Researcher: How can a small protein grip a surface that mixes an exposed strand edge, nonpolar helix faces and charged side chains? The target is formamidopyrimidine-DNA glycosylase from Pseudomonadota, and the binder is a 93-residue minibinder.

Target sequence: MPELPEVETVRLGLTPALVGERLSRVAARRPALRLPIPVDLVQRLTGKVVGSLDRRAKYLLLRMIDGPVALIHLGMSGSMTVGPLAGHAEPGPHDHILFETEAGLRVTFRDPRRFGLITLAEPETLDDHPLLAKLGPEPLSEAFDAEVLVRRLNGRQAPIKAALLDQGVVAGLGNIYVSEALFRAGISPLRPAASVTGAWAEALVAAIRAVLGEAIAAGGSSLRDHRQTDGALGYFQHRFAVYDRVGQPCPGCDCDVARTGGIERMVQSGRSTFFCGRRQR

Starting binder: MKKKDDAEIRVKLEPDPYNPSGKIVAKGKITKEIFESTKKFLEKFIKVLRENPNSPVDLDYEIKNDENKELKKELEKYLKEIEKIQKEKEKKR

This is the structural model for those sequences.
Amino acid sequence: MPELPEVETVRLGLTPALVGERLSRVAARRPALRLPIPVDLVQRLTGKVVGSLDRRAKYLLLRMIDGPVALIHLGMSGSMTVGPLAGHAEPGPHDHILFETEAGLRVTFRDPRRFGLITLAEPETLDDHPLLAKLGPEPLSEAFDAEVLVRRLNGRQAPIKAALLDQGVVAGLGNIYVSEALFRAGISPLRPAASVTGAWAEALVAAIRAVLGEAIAAGGSSLRDHRQTDGALGYFQHRFAVYDRVGQPCPGCDCDVARTGGIERMVQSGRSTFFCGRRQR
Amino acid sequence: MKKKDDAEIRVKLEPDPYNPSGKIVAKGKITKEIFESTKKFLEKFIKVLRENPNSPVDLDYEIKNDENKELKKELEKYLKEIEKIQKEKEKKR
């Protein structure tokens, strides 16, 4: 599932195709994805110039000059393709939204599982839109610090991992980056959320910022492995400390994997949680 | 029914936690219309990559343009510039 760093990478990649461009054609090829697609989507976006492409949590915000804001969520399987409109192949069965520009490009929103969405909001009331209004602070902004985190965790007896997955506590984290941040902060994913205060809250905020900042900076960093024998040039480079590394050595301790079993996995709320039981308390 | 092997030049932005970069896919015959649209996009995309040096793009392409080698050379010029930017990023890691 795309989390904040992956959505930011998509935002950056779409920017040269969309920002400053007039949309010559918009098409919605289904009536609904996760939500009904606004019946007036095409009418309200066609002919408008894109002023900016921004991100809030896991939402892309396509802001029209003198027009609405399109809110786009990639869901679990959503992706974007940019290509020339001329000679472009027919859209496939999972290509649900098309944006075509006067410059001759087509941007396609593909979503095989259809858990994503696109809807419209008014710019003057955007922050009050139901999809955005209850989102927590942006974790990379100055509005997110330990004091804010402690307040949003106050009274929460659920495990800290579950609390951090709540987009109302802090926006944009998912299963990968919560596991990575808790490892870096030395905090057990089982710890009650309300108990994360003082120095632990400070460590967690710093870890969240570091993990997300590094993921965005390495968002162009491919996990690559050079393969001479198969004739394909592929690079795979592991960059996670704990995520999907069950049984591997913990990078932060001298644990004897033969004795300890290495990085551990448990299920929390139907999702895998990856952690080191020796470093995270 | 008529079936065409149209040229495909596109940037796939697949939000993958293991590889969150974009991927340029280019294959098939390149017409002047496709080249001019792609050129404009690639020029803008190169600017974005320079402003965000930690955002490399993987390349996966095979360009078939036996009838017009000049268009192939011009398109490859932009792809090589992207490769140069990626190599500069990798040296800084």
């Amino acid at each position: 599932m795309p989390e904040l760093p992956e959505v930011e990478t998509v935002r950056l990649g779409l920017t040269p195709a969309l920002v400053g461009e007039r949309l010559s054609r918009v098409a919605a090829r289904r009536p609904a994805l996760r939500l009904p697609i606004p019946v007036d989507l095409v009418q309200r976006l066609t002919g408008k110039v894109v002023g900016s492409l921004d991100r809030r949590a896991k939402y892309l915000l396509l802001r029209m000059i003198d027009g609405p804001v399109a809110l786009i969520h990639l869901g679990m399987s959503g992706s974007m393709t940019v290509g020339p409109l001329a000679g472009h192949a027919e859209p496939g069965p999972h290509d649900h939204i098309l944006f075509e520009t006067e410059a001759g490009l087509r941007v396609t929103f593909r979503d095989p599982r259809r858990f994503g969405l696109i809807t419209l909001a008014e710019p003057e009331t955007l922050d009050d839109h139901p999809l955005l209004a209850k989102l927590g602070p942006e974790p990379l902004s100055e509005a997110f610090d330990a004091e804010v985190l402690v307040r949003r965790l106050n009274g929460r007896q659920a495990p800290i991992k579950a609390a951090l997955l709540d987009q109302g506590v802090v926006a944009g984290l998912g299963n990968i980056y919560v596991s990575e941040a808790l490892f870096r902060a030395g905090i057990s994913p089982l710890r009650p959320a309300a108990s994360v205060t003082g120095a632990w809250a400070e460590a967690l905020v710093a870890a969240i910022r570091a993990v997300l900042g590094e993921a965005i900076a390495a968002g162009g960093s491919s996990l690559r492995d050079h393969r001479q024998t198969d004739g394909a040039l592929g690079y795979f480079q592991h960059r996670f400390a704990v995520y999907d590394r069950v049984g591997q050595p913990c990078p932060g301790c001298d644990c004897d994997v033969a004795r300890t079993g290495g990085i551990e996995r448990m299920v929390q709320s139907g999702r895998s949680t990856f952690f080191c039981g020796r470093r995270q308390r | 029914m008529k079936k065409k092997d149209d040229a495909e030049i596109r940037v796939k932005l697949e939000p993958d936690p293991y590889n969150p970069s974009g991927k340029i896919v280019a294959k098939g015959k390149i017409t002047k219309e496709i080249f001019e649209s792609t050129k404009k996009f690639l020029e803008k995309f190169i600017k974005v990559l320079r402003e965000n040096p930690n955002s490399p793009v993987d390349l996966d392409y095979e360009i078939k343009n036996d009838e017009n080698k000049e268009l192939k050379k011009e398109l490859e010029k932009y792809l090589k510039e992207i490769e140069k930017i990626q190599k500069e990023k990798e040296k800084k890691r």

Modeller: All structures and outcomes here come from computation, with nothing measured experimentally.

Researcher: What does K44→Y do in the binder's first helix?

Modeller: Predicted affinity decreases. K44 lies against target P16 and forms a salt bridge with target E21, which tyrosine cannot make. That loss is a plausible cause, but the variant cannot be placed reliably.

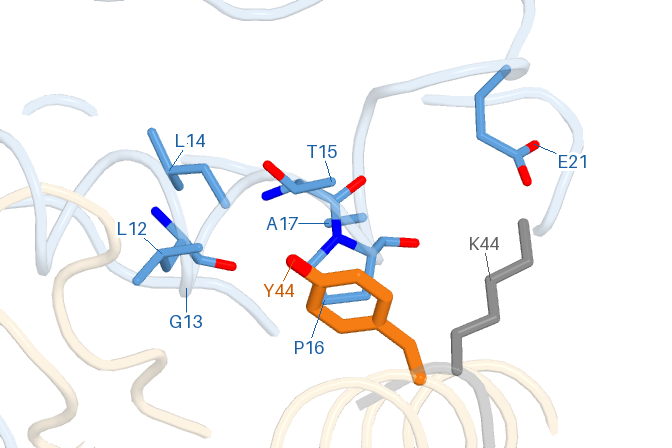
K44→Y overlaid on the earlier pose near target P16 and E21, with the old side chain gray, the new one orange and target residues blue. Each close-up shows one of several predicted models, with close polar atoms joined by dashes; a bond that most other predictions lack is treated as absent in the text.

Researcher: And the loop replacements E14→Y and P20→D together?

Modeller: The calculation disfavors them. Binder E14 originally touches target S79, and binder P20 meets target G219. The variant's binding geometry is uncertain, and neither replacement can be blamed alone.

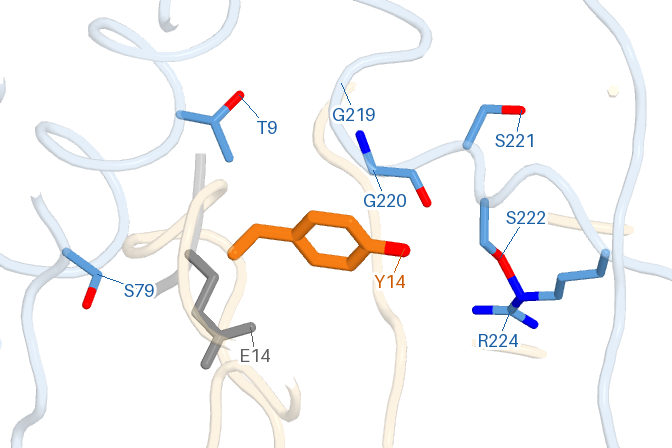
E14→Y overlaid on the earlier pose near target S79 and R224.

Researcher: What about S21→D in the same loop?

Modeller: Predicted affinity decreases sharply. The serine only grazes target T9, G219 and G220, and no dependable pose emerges with aspartate. Such light contacts explain little, though a charge beside the target's backbone may be costly.

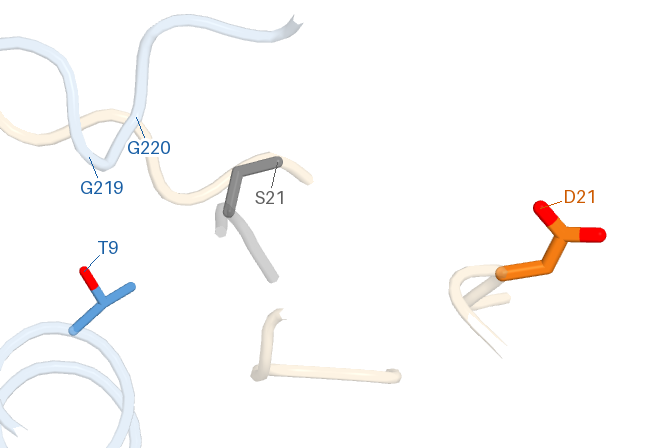
S21→D overlaid on the earlier pose near target T9, G219 and G220.

Researcher: Back in the helix, how does K44→E fare?

Modeller: It is strongly disfavored by the calculation. Its placement is unresolved, but an acid replacing the salt-bridging lysine would probably repel target E21. That fits a larger penalty than neutral tyrosine incurs.

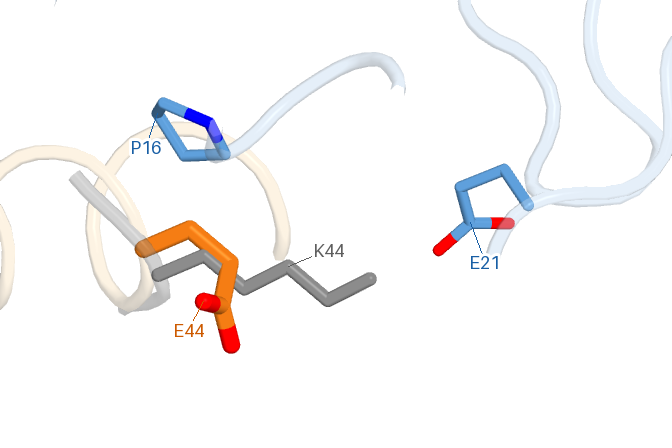
K44→E overlaid on the earlier pose near target P16 and E21.

Researcher: And I9→D in the first strand?

Modeller: There is a large decrease in predicted affinity. I9 rests on target P84, a nonpolar ring that presumably suits aspartate poorly, although the variant gives no trustworthy pose. The starting sequence remains the working design.

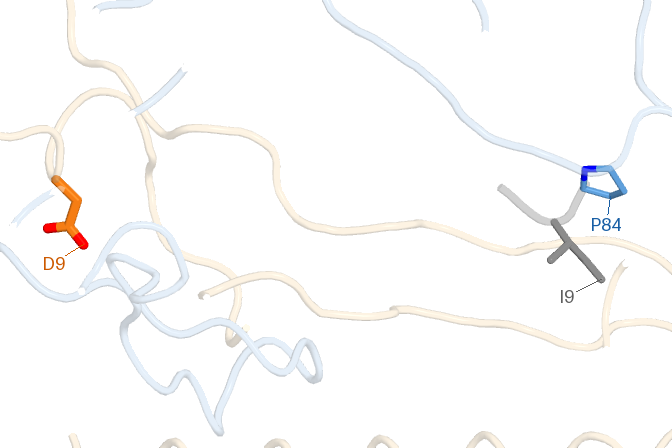
I9→D overlaid on the earlier pose beside target P84.

Researcher: What if I9→M is paired with P15→Y in the loop?

Modeller: Predicted affinity is about the same, so neither is kept. Methionine preserves the contact with target P84. Binder P15 nestles among target P2, E6, V10, L74 and S79, whereas tyrosine retains only E6. New contacts elsewhere, including binder V48 with target T15, may compensate.

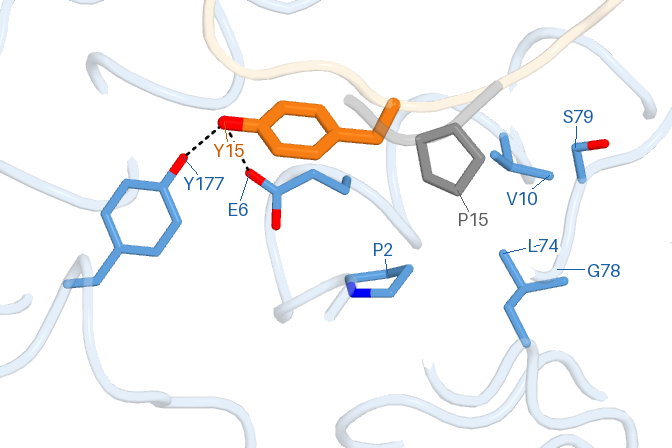
P15→Y among target P2, E6, V10, L74 and S79.

Researcher: How about R10→Y in the first strand?

Modeller: Predicted affinity increases, and Y10 joins the working design. Both side chains lie against target T81, so the contacts offer no clear explanation. Tyrosine's general preference for strands may contribute.

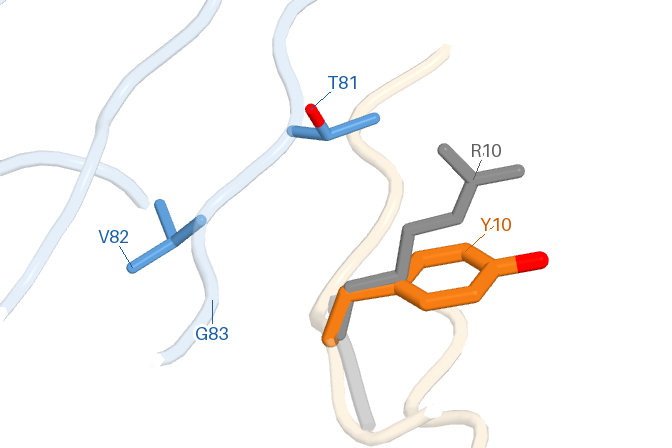
R10→Y beside target T81, V82 and G83.

Researcher: What follows from D16→N in the loop with G22→I in the second strand?

Modeller: The calculation strongly favors the pair, and both are carried forward. Binder residue 16 just brushes target E6 either way. Where glycine has no stable contact, isoleucine reaches target L12 and G13. Covering that helix surface with a nonpolar side chain could explain the gain, but neither replacement is tested alone.

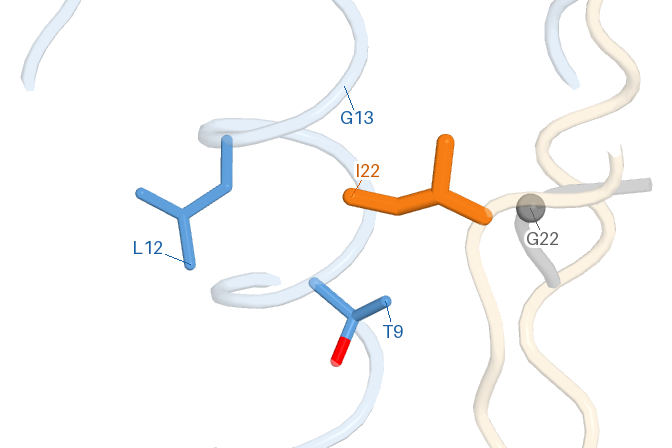
G22→I near target T9, L12 and G13.

Researcher: And N19→D in the loop with V57→Q in the third strand?

Modeller: Predicted affinity decreases greatly, so the working design stands. Aspartate loses the hydrogen bond from binder N19 to target R224, despite its complementary charge. Glutamine loses valine's faint contact with target G220 and S221. Either change could be responsible.

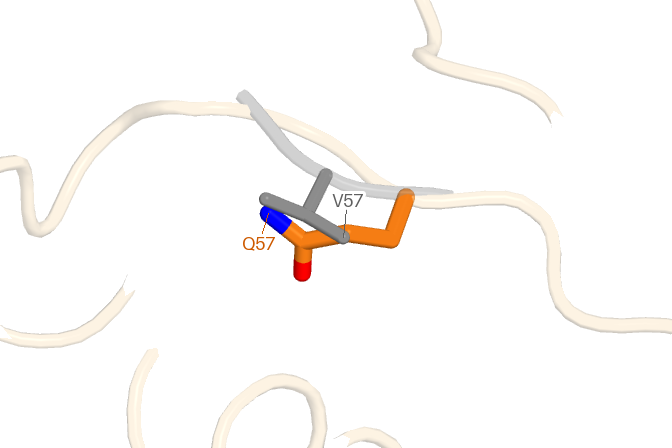
V57→Q, with no target residue near enough to be drawn.

Researcher: What about Y18→G and N54→I, in separate loops?

Modeller: This variant is favored by the calculation and becomes the working design. Y18 touches target F240 and hydrogen-bonds to target D244, while the glycine backbone bonds to target E6 instead. Neighboring binder P17 moves from target E6, I176 and R239 to M1 and P2. Binder residue 54 trades target A217 for T9 and L12. Loop flexibility and added nonpolar contact may both help.

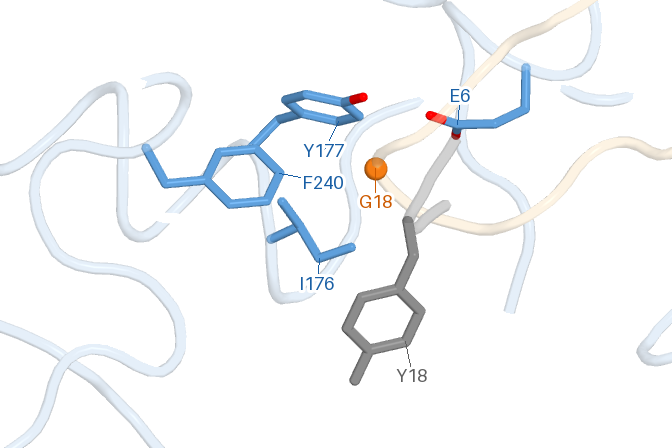
Y18→G near target E6 and F240, with the old binder overlaid on the new pose.

Researcher: What does L13→F do in the first strand?

Modeller: It leaves predicted affinity essentially unchanged, and leucine stays. Both residues touch target G13, L14 and M80 and keep the backbone hydrogen bond to M80. The larger ring loses target V10 and apparently offers no net benefit.

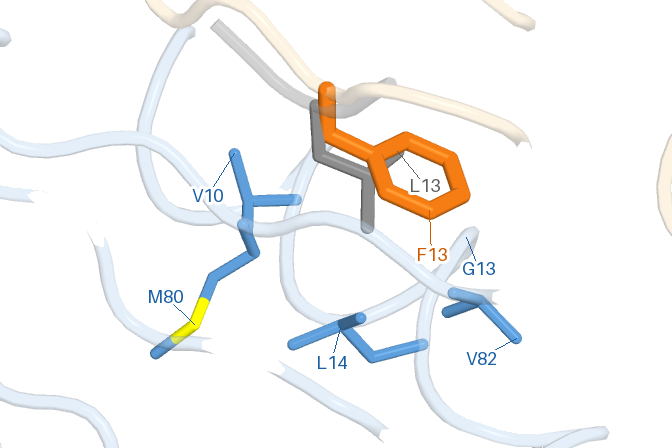
L13→F among target V10, G13, L14 and M80.

Researcher: And V11→Q in that strand, together with P15→Y?

Modeller: Predicted affinity decreases, and both are dropped. Glutamine keeps the backbone pairing with target V82 and adds a hydrogen bond to the backbone of target G13. Tyrosine gives up target V10, L74, G78 and S79. Since P15→Y is tolerated alongside I9→M, those losses alone may not explain the result.

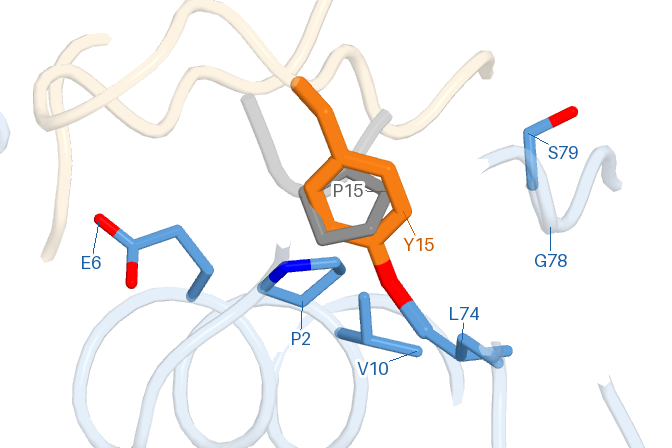
P15→Y near target P2, E6, V10, G78 and S79.

Researcher: How do Y10→I in the strand and N16→E in the loop compare?

Modeller: The calculation has no real preference, so the working design is retained. Isoleucine still meets target T81, and glutamate, like asparagine, only skims target E6. Isoleucine also suits strands, which may let it stand in for tyrosine.

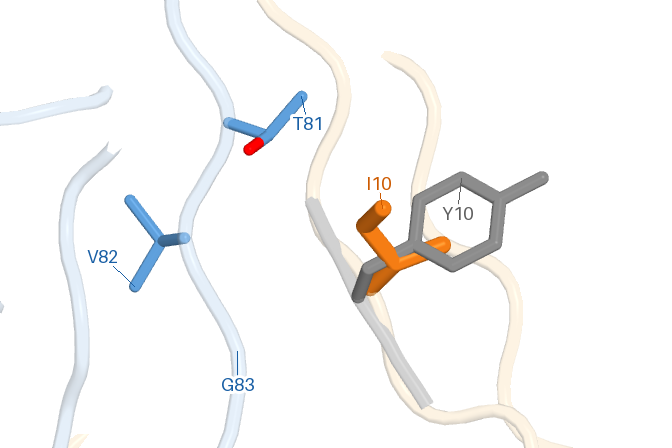
Y10→I beside target T81, V82 and G83.

Researcher: What about the loop replacement S55→I?

Modeller: It is disfavored by the calculation, and serine stays. S55 hydrogen-bonds to the backbone of target A217 through both its hydroxyl and its own backbone. Isoleucine loses these bonds and touches target L12, while binder V48, N52 and I54 all lose that residue. The new contact seems to displace existing ones.

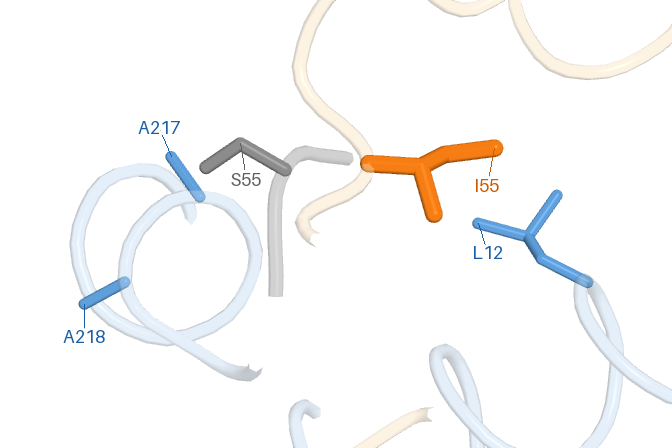
S55→I near target L12, A217 and A218.

Researcher: And F41→M in the first helix with P56→S in a loop?

Modeller: Predicted affinity holds roughly level, and neither is adopted. Methionine keeps target P16, A17 and L105 but loses V82. Serine keeps target G220 and adds G219. Both may be tolerated, or their effects may cancel.

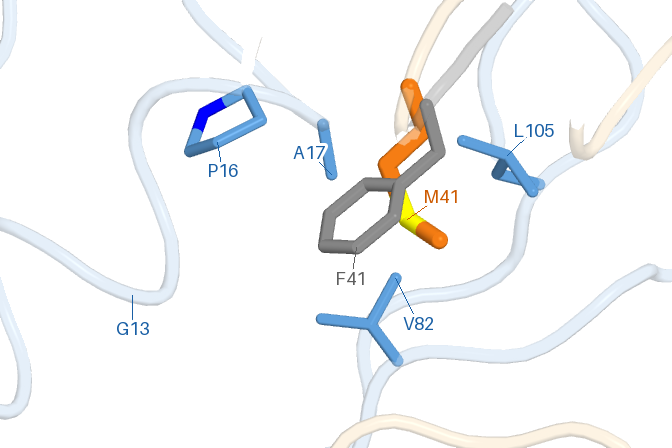
F41→M among target P16, A17, V82 and L105.

Researcher: Which design ranks highest overall?

Modeller: The one carrying R10→Y, D16→N, Y18→G, G22→I and N54→I. Its predicted affinity is far above that of the start, and its interface is modelled with confidence.

Final binder: MKKKDDAEIYVKLEPNPGNPSIKIVAKGKITKEIFESTKKFLEKFIKVLRENPISPVDLDYEIKNDENKELKKELEKYLKEIEKIQKEKEKKR

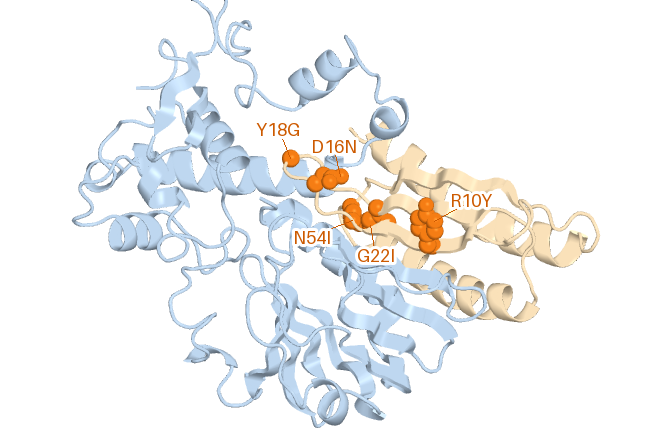
The final complex, with the target pale blue, the binder pale orange and side chains that differ from the start as orange spheres.

Researcher: What does this target want from a binder?

Modeller: The predictions favor a strand whose backbone, at binder V11 and L13, pairs with target V82 and M80. Along it they favor nonpolar side chains at binder positions 9 and 13, and tyrosine or perhaps isoleucine at 10. In the binder's helix, a hydrophobic residue at 41 covers target P16, A17 and L105, while lysine at 44 complements target E21.

The favored design also sets binder I22 and I54 against the target helix around T9 and L12, and bonds the backbone of binder G18 to target E6, though each of these comes from a paired replacement. Binder P15 supplies compact packing, and binder S55 a small hydrogen-bonding side chain for target A217.

The predictions argue against acids at binder positions 9, 21 and 44, tyrosine at 44 and isoleucine at 55. They also disfavor E14→Y with P20→D, N19→D with V57→Q, and V11→Q with P15→Y, each judged only as a pair.